The target is a DUF6869 domain-containing protein from the PVC group.

Target sequence: MENANQIKKVSTLVDAWFAGEHTMFDSCTEEPEIAWQAILEISQRDLTDEQRALLAGGPLETLLSWHGGSFIDRVVDEAKRSPRFRHLLGGVWRQDMPEEIWERIIKLRKDVW

Starting antibody Fv, numbered sequentially along each chain: VH: EVQLVESGGGLVQPGGSLRLSCAASGFFLSLIYMSWVRQAPGKGLEWVSVIRYGGSSSYADSVKGRFTISRHNSKNTLYLQMNSLRAEDTAVYYCARVLLGMDVWGQGTTVTVSS VL: DIVMTQSPSFLSASVGDRVTITCRASQGIIYDLAWYQQKPGKAPKLLIYAASKRLSGVPSRFSGSGSGTEFTLTISSLQPEDFATYYCQQDYDDMPLTFGQGTKLEIK

Modelled complex:
């Protein structure tokens, strides 16, 4: 459950992302729970192919690269629950992810895109 | 209208240095991956370097230690600093946006390394 | 590095022909493969990403298929403007963005 301050932070981040004004990089690395909520909200919107690629290859990939251990179970669960979220994973590169994290992502990617 | 425009190419002696620029418009280059790709006369495409969303970078073995990719986010400009140039670095250098593949390319700038 | 090998290196064909260009990766890359077209004196142009997805504005006569290590680009009915050099490129995670050596497609 988020307090009013966290809800406002997420909403602000989502709005800024759609405006093209901010990267979410610092949020993904330093405030990963806020970034996760923003990624979830954005992923549920009706995105163009370019917007989906931007979300996947920037914020989502960064969250997994820096905090994969903390988020991989949630990513897997959301991909099973949401076809839109599962589709998003097709744009995620491995970067420096540990093999066990990447193998779980690859398994999800094989069935979609 | 997404555009990339390279500049800074020219003739340089072996061992010399050169800095290429790539001005981006229609998108913010800090939101995505950007890459340099080169093509020697009569040859195929060779990837040179990439700078990632978060600013980390990778290089082809042939240029590692001699070339540095960088960006200036407020100028929306990508750079390639090329040091210790060799004859085999002679090529047209392209910058490219990496999103749905390399979906936007500049028209290239020519680097000639010759005595 | 993942080595990308195209075949044939050179292809001569006539307008209206169906042509196929293949690309082999030295290790599995799932579907992380793109196809580019390049005409003399011009920058490359993306045709296909993710092995089979056509970029907006690319004619439907271009199609891509394959996964793992074997990929094909097919032009179903060759047009005069299709004579060019074609490159495949892998963009699999963590690895250098390597190109195939190219396939030059010329008028017969």
């Amino acid at each position: 459950m988020e307090n009013a301050n966290q809800i406002k932070k997420v909403s602000t981040l989502v709005d800024a992302w759609f405006a093209g004004e901010h990267t979410m990089f610092d949020s993904c690395t330093e405030e990963p729970e806020i970034a996760w909520q923003a990624i979830l909200e954005i992923s549920q919107r009706d995105l163009t192919d370019e917007q989906r690629a931007l979300l996947a290859g920037g914020p989502l990939e960064t969250l997994l690269s820096w905090h994969g251990g903390s988020f991989i179970d949630r990513v897997v669960d959301e991909a099973k629950r949401s076809p839109r979220f599962r589709h998003l994973l097709g744009g995620v590169w491995r970067q420096d992810m540990p093999e066990e994290i990447w193998e779980r992502i690859i398994k999800l990617r094989k069935d979609v895109w | 209208e997404v555009q990339l425009v390279e500049s800074g190419g020219g003739l340089v002696q072996p061992g010399g240095s050169l800095r290429l620029s790539c001005a981006a418009s229609g998108f913010f280059l800090s939101l995505i991956y950007m890459s340099w790709v080169r093509q020697a006369p009569g040859k195929g495409l060779e990837w040179v370097s990439v700078i990632r969303y978060g600013g980390s970078s990778s290089y082809a073995d042939s240029v590692k230690g001699r070339f540095t990719i960088s960006r200036h986010n407020s100028k929306n400009t990508l750079y390639l600093q090329m040091n210790s140039l060799r004859a085999e670095d002679t090529a047209v250098y392209y910058c490219a946006r990496v999103l749905l593949g390399m979906d936007v390319w500049g028209q290239g700038t020519t680097v000639t390394v010759s005595s | 590095d993942i080595v990308m090998t195209q075949s044939p290196s050179f292809l001569s064909a006539s307008v209206g022909d169906r042509v196929t260009i293949t690309c082999r990766a030295s290790q599995g890359i799932i579907y992380d493969l793109a196809w580019y077209q390049q005409k003399p004196g011009k920058a490359p142009k993306l045709l296909i990403y993710a092995a089979s997805k056509r970029l907006s504005g690319v004619p439907s006569r271009f199609s891509g298929s394959g996964s793992g290590t074997e990929f094909t680009l097919t032009i179903s009915s060759l047009q005069p403007e299709d004579f060019a050099t074609y490159y495949c490129q892998q963009d699999y995670d963590d690895m250098p963005l390597t190109f195939g050596q190219g396939t030059k497609l010329e008028i017969k």

All structures and binding changes here are computed predictions, not measurements.

How does heavy-chain D103R rate as a change to binding?

Prediction: Harmful, most likely. In CDR-H3, D103 sits near the like-charged target E50, so reversing its charge looks attractive. Yet the arginine finds no steady partner, and the contacts do not explain the loss. The starting design remains the parent.

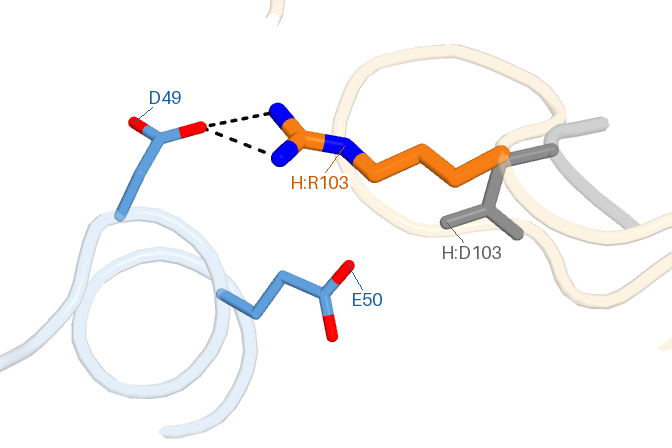
Heavy-chain D103R near target D49 and E50, with the old side chain gray, the new one orange and target residues blue. Dashes in these pictures mark polar contacts in a single prediction; the text goes by what most predictions agree on, which may be fewer bonds.

Would a candidate with heavy-chain Y33V and light-chain D91L/L97W outcompete the parent?

Prediction: No, plausibly it would lose. Y33, in CDR-H1, hydrogen-bonds to target E61 and Q95 and rests against target W93. Valine keeps only the W93 contact, and both new CDR-L3 residues still touch that tryptophan. The lost hydrogen bonds are a likely cost, though the three mutations cannot be separated.

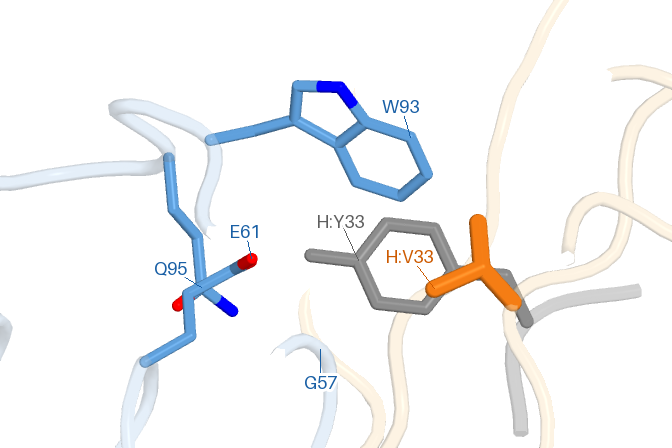
Heavy-chain Y33V with target E61, W93 and Q95.

Does heavy-chain Y33T/Y53L/R97M strengthen the hold on the target?

Prediction: No, binding gets much weaker, and no reliable bound arrangement emerges. In the parent, Y33 hydrogen-bonds to target E61 and Q95, Y53 bonds to the backbone of target F25 and covers G58 and P59, and R97 forms a salt bridge with target E50. Replacing all three probably removes too many anchors.

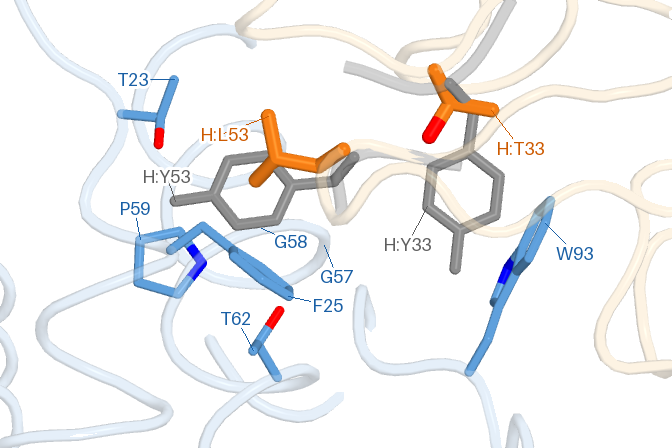
Heavy-chain Y53L and Y33T, laid onto the parent's pose, with target F25, G58, P59 and W93.

Does binding get better or worse with heavy-chain L99F?

Prediction: Much worse, most likely. This CDR-H3 leucine nestles against target E50, A53 and L54 on a helix. With phenylalanine the complex cannot be placed with confidence, suggesting that a rigid ring is too bulky here.

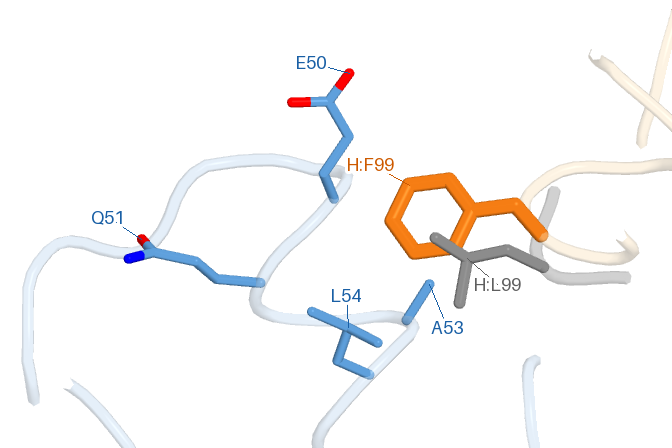
Heavy-chain L99F with target E50, A53 and L54.

Should heavy-chain L31M be avoided?

Prediction: Not necessarily; it looks neutral. The CDR-H1 leucine touches target H22, whereas the flexible methionine reaches target W17 and G20. One modest contact seems to substitute for another, and the parent stays.

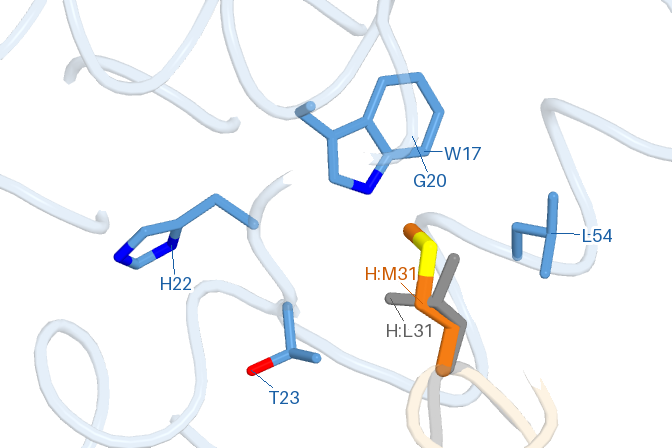
Heavy-chain L31M with target W17, G20 and H22.

Is heavy-chain F28G bad news for binding?

Prediction: No, neither good nor bad. The CDR-H1 phenylalanine leans on target G20, while glycine makes no lasting contact. Losing a whole ring with so little effect suggests that this contact contributes little. The parent is unchanged.

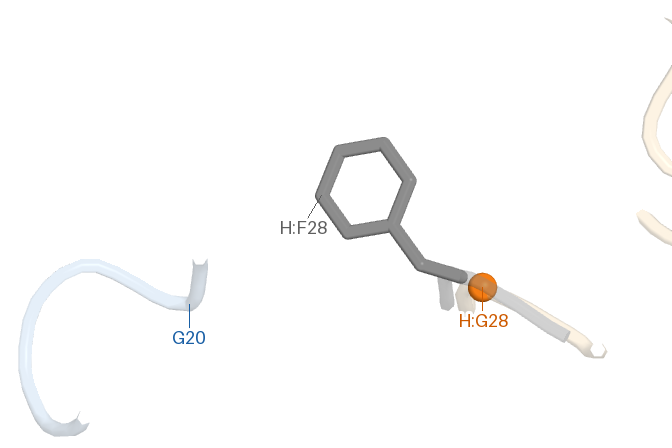
Heavy-chain F28G beside target G20.

How does heavy-chain F28W/L31W/Y53W rate as a modification?

Prediction: Harmful, most likely. W28 only grazes target G20, while W31 touches target H22 and F25. In CDR-H2, W53 still meets target F25 but gives up the tyrosine's backbone bond there and its contacts with G58 and P59, reaching T62 and the G57 backbone instead. Larger rings apparently rearrange the fit without improving it.

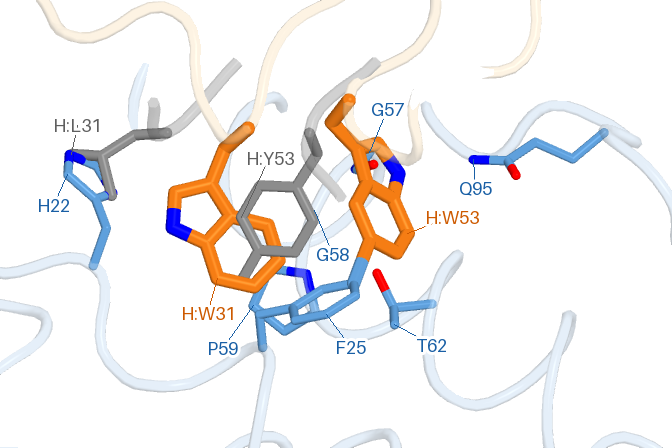
Heavy-chain Y53W and L31W with target H22, F25, G57 and T62.

Would heavy-chain I32V outcompete the parent?

Prediction: Yes, plausibly it would. The CDR-H1 isoleucine presses on target L54, which the shorter valine hardly reaches. Less contact does not itself explain a gain, although trimming a carbon may ease crowding. This candidate becomes the parent.

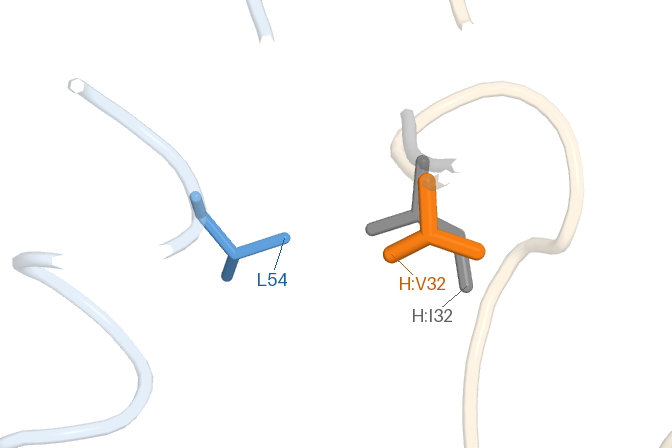
Heavy-chain I32V beside target L54.

Does heavy-chain L31I/G54A/V98L tighten the antibody's grip?

Prediction: No, binding gets weaker. Residue 31 moves from target T23 to H22 and L54, A54 makes fuller contact with target F25, and L98 stays on target W93. Meanwhile heavy-chain Y33 loses its hydrogen bond to target Q95, which may outweigh the added packing. No single mutation can be blamed.

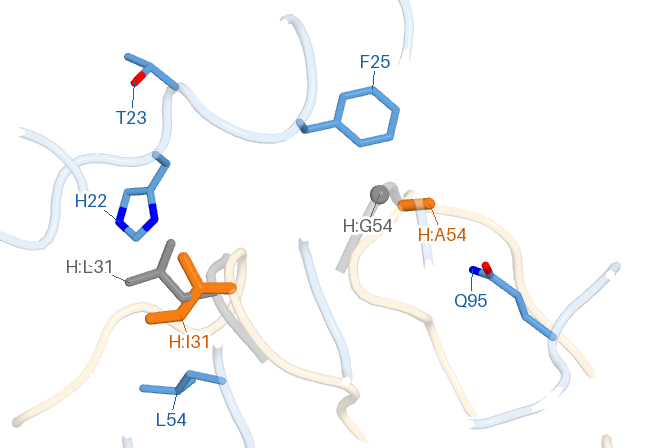
Heavy-chain L31I and G54A with target H22, T23, F25 and L54.

Is binding better or worse with heavy-chain G54P/R97K and light-chain D32G?

Prediction: Worse, most likely. Proline settles against target F25 and T62, but two salt bridges vanish: heavy-chain R97 to target E50, and light-chain D32 to target R109. Lysine keeps the positive charge without keeping the pairing. The antibody also shifts, and heavy-chain Y53 loses its bond to the target F25 backbone, so several losses probably add up.

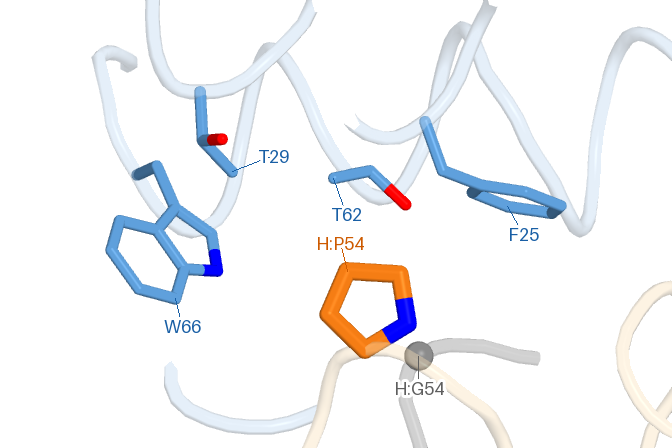
Heavy-chain G54P with target F25 and T62.

Should heavy-chain R52N with light-chain Y92F/D94P be avoided?

Prediction: No, it boosts binding. In CDR-H2, asparagine only brushes target E61 and Q95, where arginine lay against Q95. In CDR-L3, F92 keeps the contact with target I106, and P94 the one with target W93. Shedding a hydroxyl and a charge may suit these hydrophobic partners, and light-chain K53 gains a salt bridge to target D49. All three mutations pass into the new parent, their separate contributions unknown.

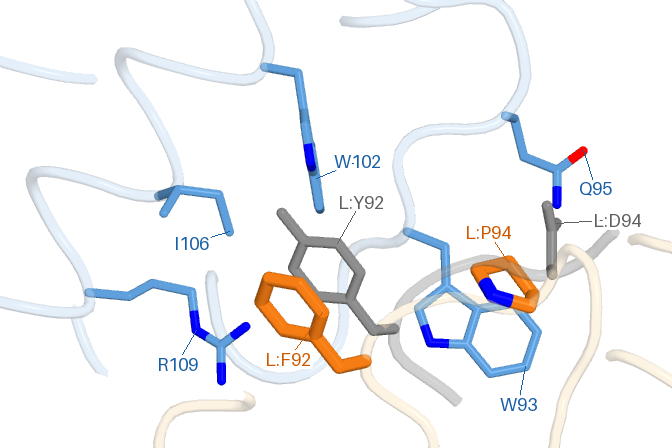
Light-chain Y92F and D94P with target W93 and I106.

Does heavy-chain L100P spell trouble for binding?

Prediction: Yes, it is bad news. The CDR-H3 leucine lies across target D49 and E50, whereas proline scarcely touches target A53. Hydrogen bonds from heavy-chain Y33 to target Q95 and light-chain Y49 to target D49 also disappear, despite new CDR-H1 contacts. Proline probably both removes packing and constrains the loop.

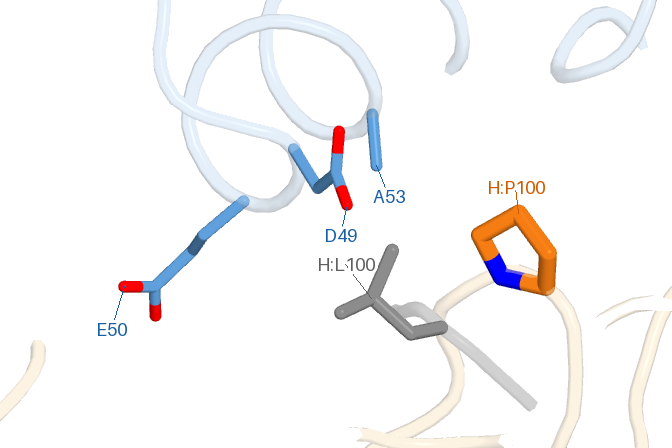
Heavy-chain L100P with target D49, E50 and A53.

How should heavy-chain Y33T/R97L with light-chain F92Y be rated?

Prediction: Very harmful, most likely, with no dependable binding pose. F92Y merely restores the starting residue beside target I106. The likelier causes are that threonine is too short for Y33's bonds to target E61 and Q95, and that leucine cannot form R97's salt bridge with target E50.

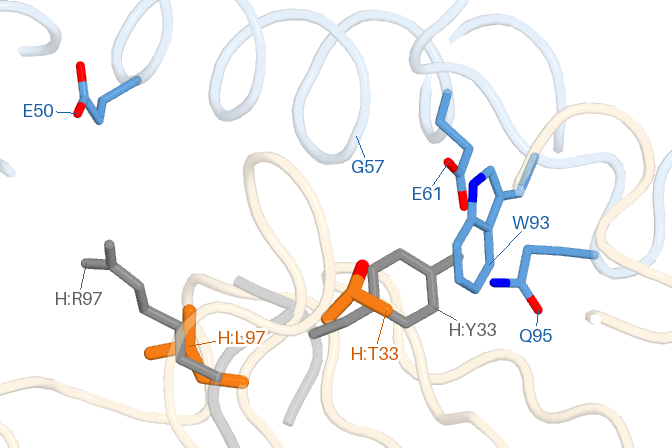
Heavy-chain Y33T and R97L with target E50, E61, W93 and Q95.

Would heavy-chain G54A with light-chain D32F/F92L beat the parent?

Prediction: No, plausibly it would lose by a wide margin. In CDR-L1, F32 lies against target G90 and R109 but cannot replace the aspartate's salt bridge. L92 leaves target I106, A54 only skims target F25 and T62, and heavy-chain Y33 loses its bond to target Q95. Weakening two neighboring light-chain contacts together may explain much of the drop.

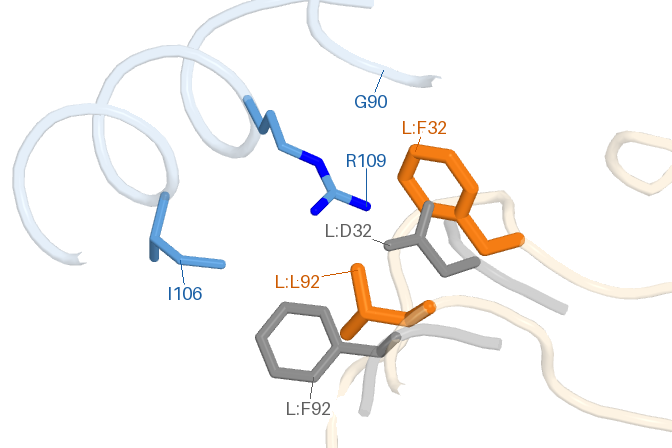
Light-chain F92L and D32F with target G90, I106 and R109.

Does heavy-chain L99F with light-chain K53L/L97W strengthen binding?

Prediction: No, binding gets far weaker, and the bound position is uncertain. Leucine cannot supply K53's salt bridge to target D49 or its hydrogen bond to target H87, and L97W adds bulk beside target W93. L99F was already severely damaging alone, so this says little about the light-chain mutations.

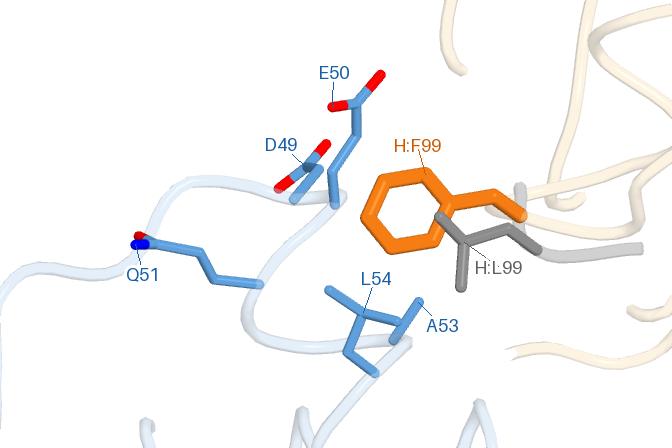
Heavy-chain L99F, laid onto the parent's pose, with target E50, A53 and L54.

Does binding improve or decline with heavy-chain G54F?

Prediction: It declines, most likely. The CDR-H2 glycine hardly meets target F25, while phenylalanine rests on F25 and T62. Its neighbor, heavy-chain Y53, leaves target P59 for G57 and E61, and heavy-chain L100 loses target E50. Every candidate replacing this glycine fares worse, suggesting that the loop needs its small size or backbone freedom.

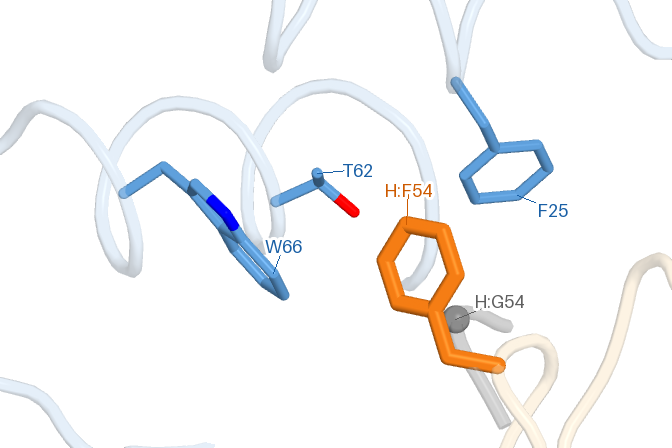
Heavy-chain G54F with target F25, T62 and W66.

Is heavy-chain L99Q a mutation to avoid?

Prediction: Yes, binding drops sharply. Glutamine retains the contact with target L54 but loses E50 and A53. Since phenylalanine also fares badly, this site seems to require leucine's shape as well as its hydrophobicity.

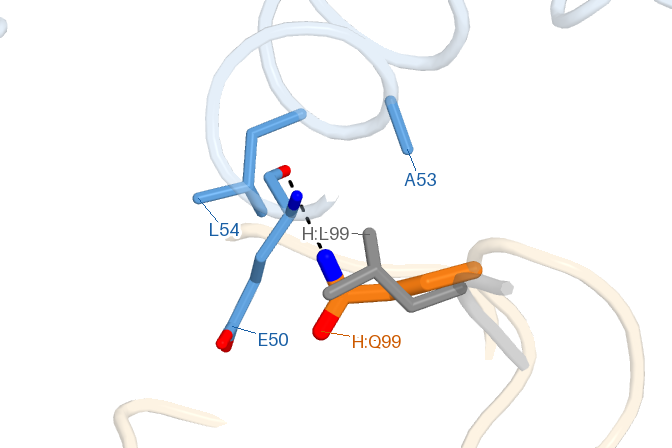
Heavy-chain L99Q with target E50, A53 and L54.

Is heavy-chain S56K with light-chain Y31D/M95F bad news for binding?

Prediction: No, it is good news. In CDR-H2, lysine forms a salt bridge with target D96 where serine had no steady partner. In CDR-L1, aspartate replaces a tyrosine that only grazed target G90 and R109, and joins light-chain D32 in pairing with R109. In CDR-L3, F95 reaches target W93, which methionine did not steadily touch. Each new contact is chemically complementary, but the credit belongs to the set, and all three are kept.

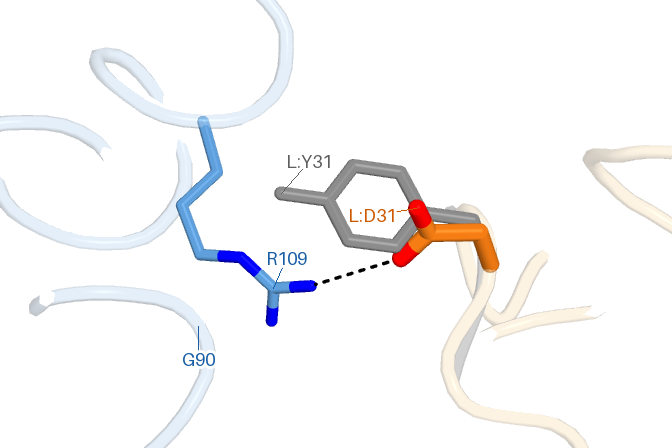
Light-chain Y31D with target G90 and R109.

This candidate is the best overall and is predicted to bind far better than the start. It carries heavy-chain I32V/R52N/S56K and light-chain Y31D/Y92F/D94P/M95F.

Final sequence: VH: EVQLVESGGGLVQPGGSLRLSCAASGFFLSLVYMSWVRQAPGKGLEWVSVINYGGKSSYADSVKGRFTISRHNSKNTLYLQMNSLRAEDTAVYYCARVLLGMDVWGQGTTVTVSS VL: DIVMTQSPSFLSASVGDRVTITCRASQGIIDDLAWYQQKPGKAPKLLIYAASKRLSGVPSRFSGSGSGTEFTLTISSLQPEDFATYYCQQDFDPFPLTFGQGTKLEIK

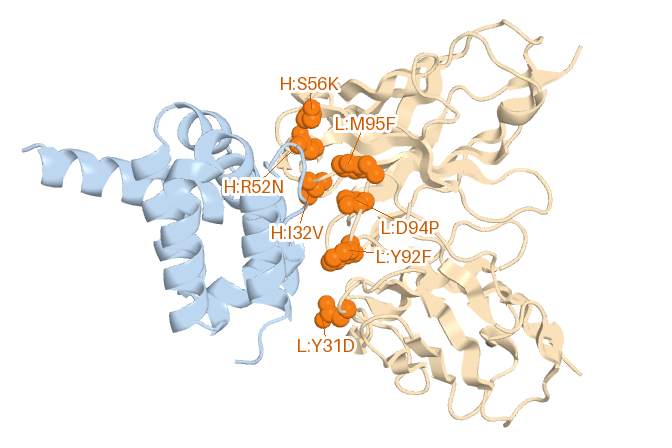
The final complex, with the target pale blue, the antibody pale orange and side chains that differ from the start as orange spheres.

The predictions favor leucines at heavy-chain 99 and 100, against the target helix spanning D49 to L54, with valine preferred to isoleucine at heavy-chain 32. They also favor keeping tyrosines at heavy-chain 33, for target E61 and Q95, and at heavy-chain 53, for target F25, G58 and P59, though these were only changed alongside other positions. In the best design, target W93 is surrounded by heavy-chain Y33 and V98 and light-chain D91, P94, F95 and L97, a largely nonpolar set, while light-chain F92 covers target I106.

Around this packing, the favored design matches charges: heavy-chain R97 with target E50, heavy-chain K56 with target D96, light-chain K53 with target D49, and light-chain D31 and D32 with target R109. Heavy-chain 28 and 31 tolerate some change without predicted gain. The predictions argue against an aromatic or polar residue at heavy-chain 99, proline at heavy-chain 100, replacing the glycine at heavy-chain 54, arginine at heavy-chain 103, and giving up salt bridges or hydrogen bonds for extra packing.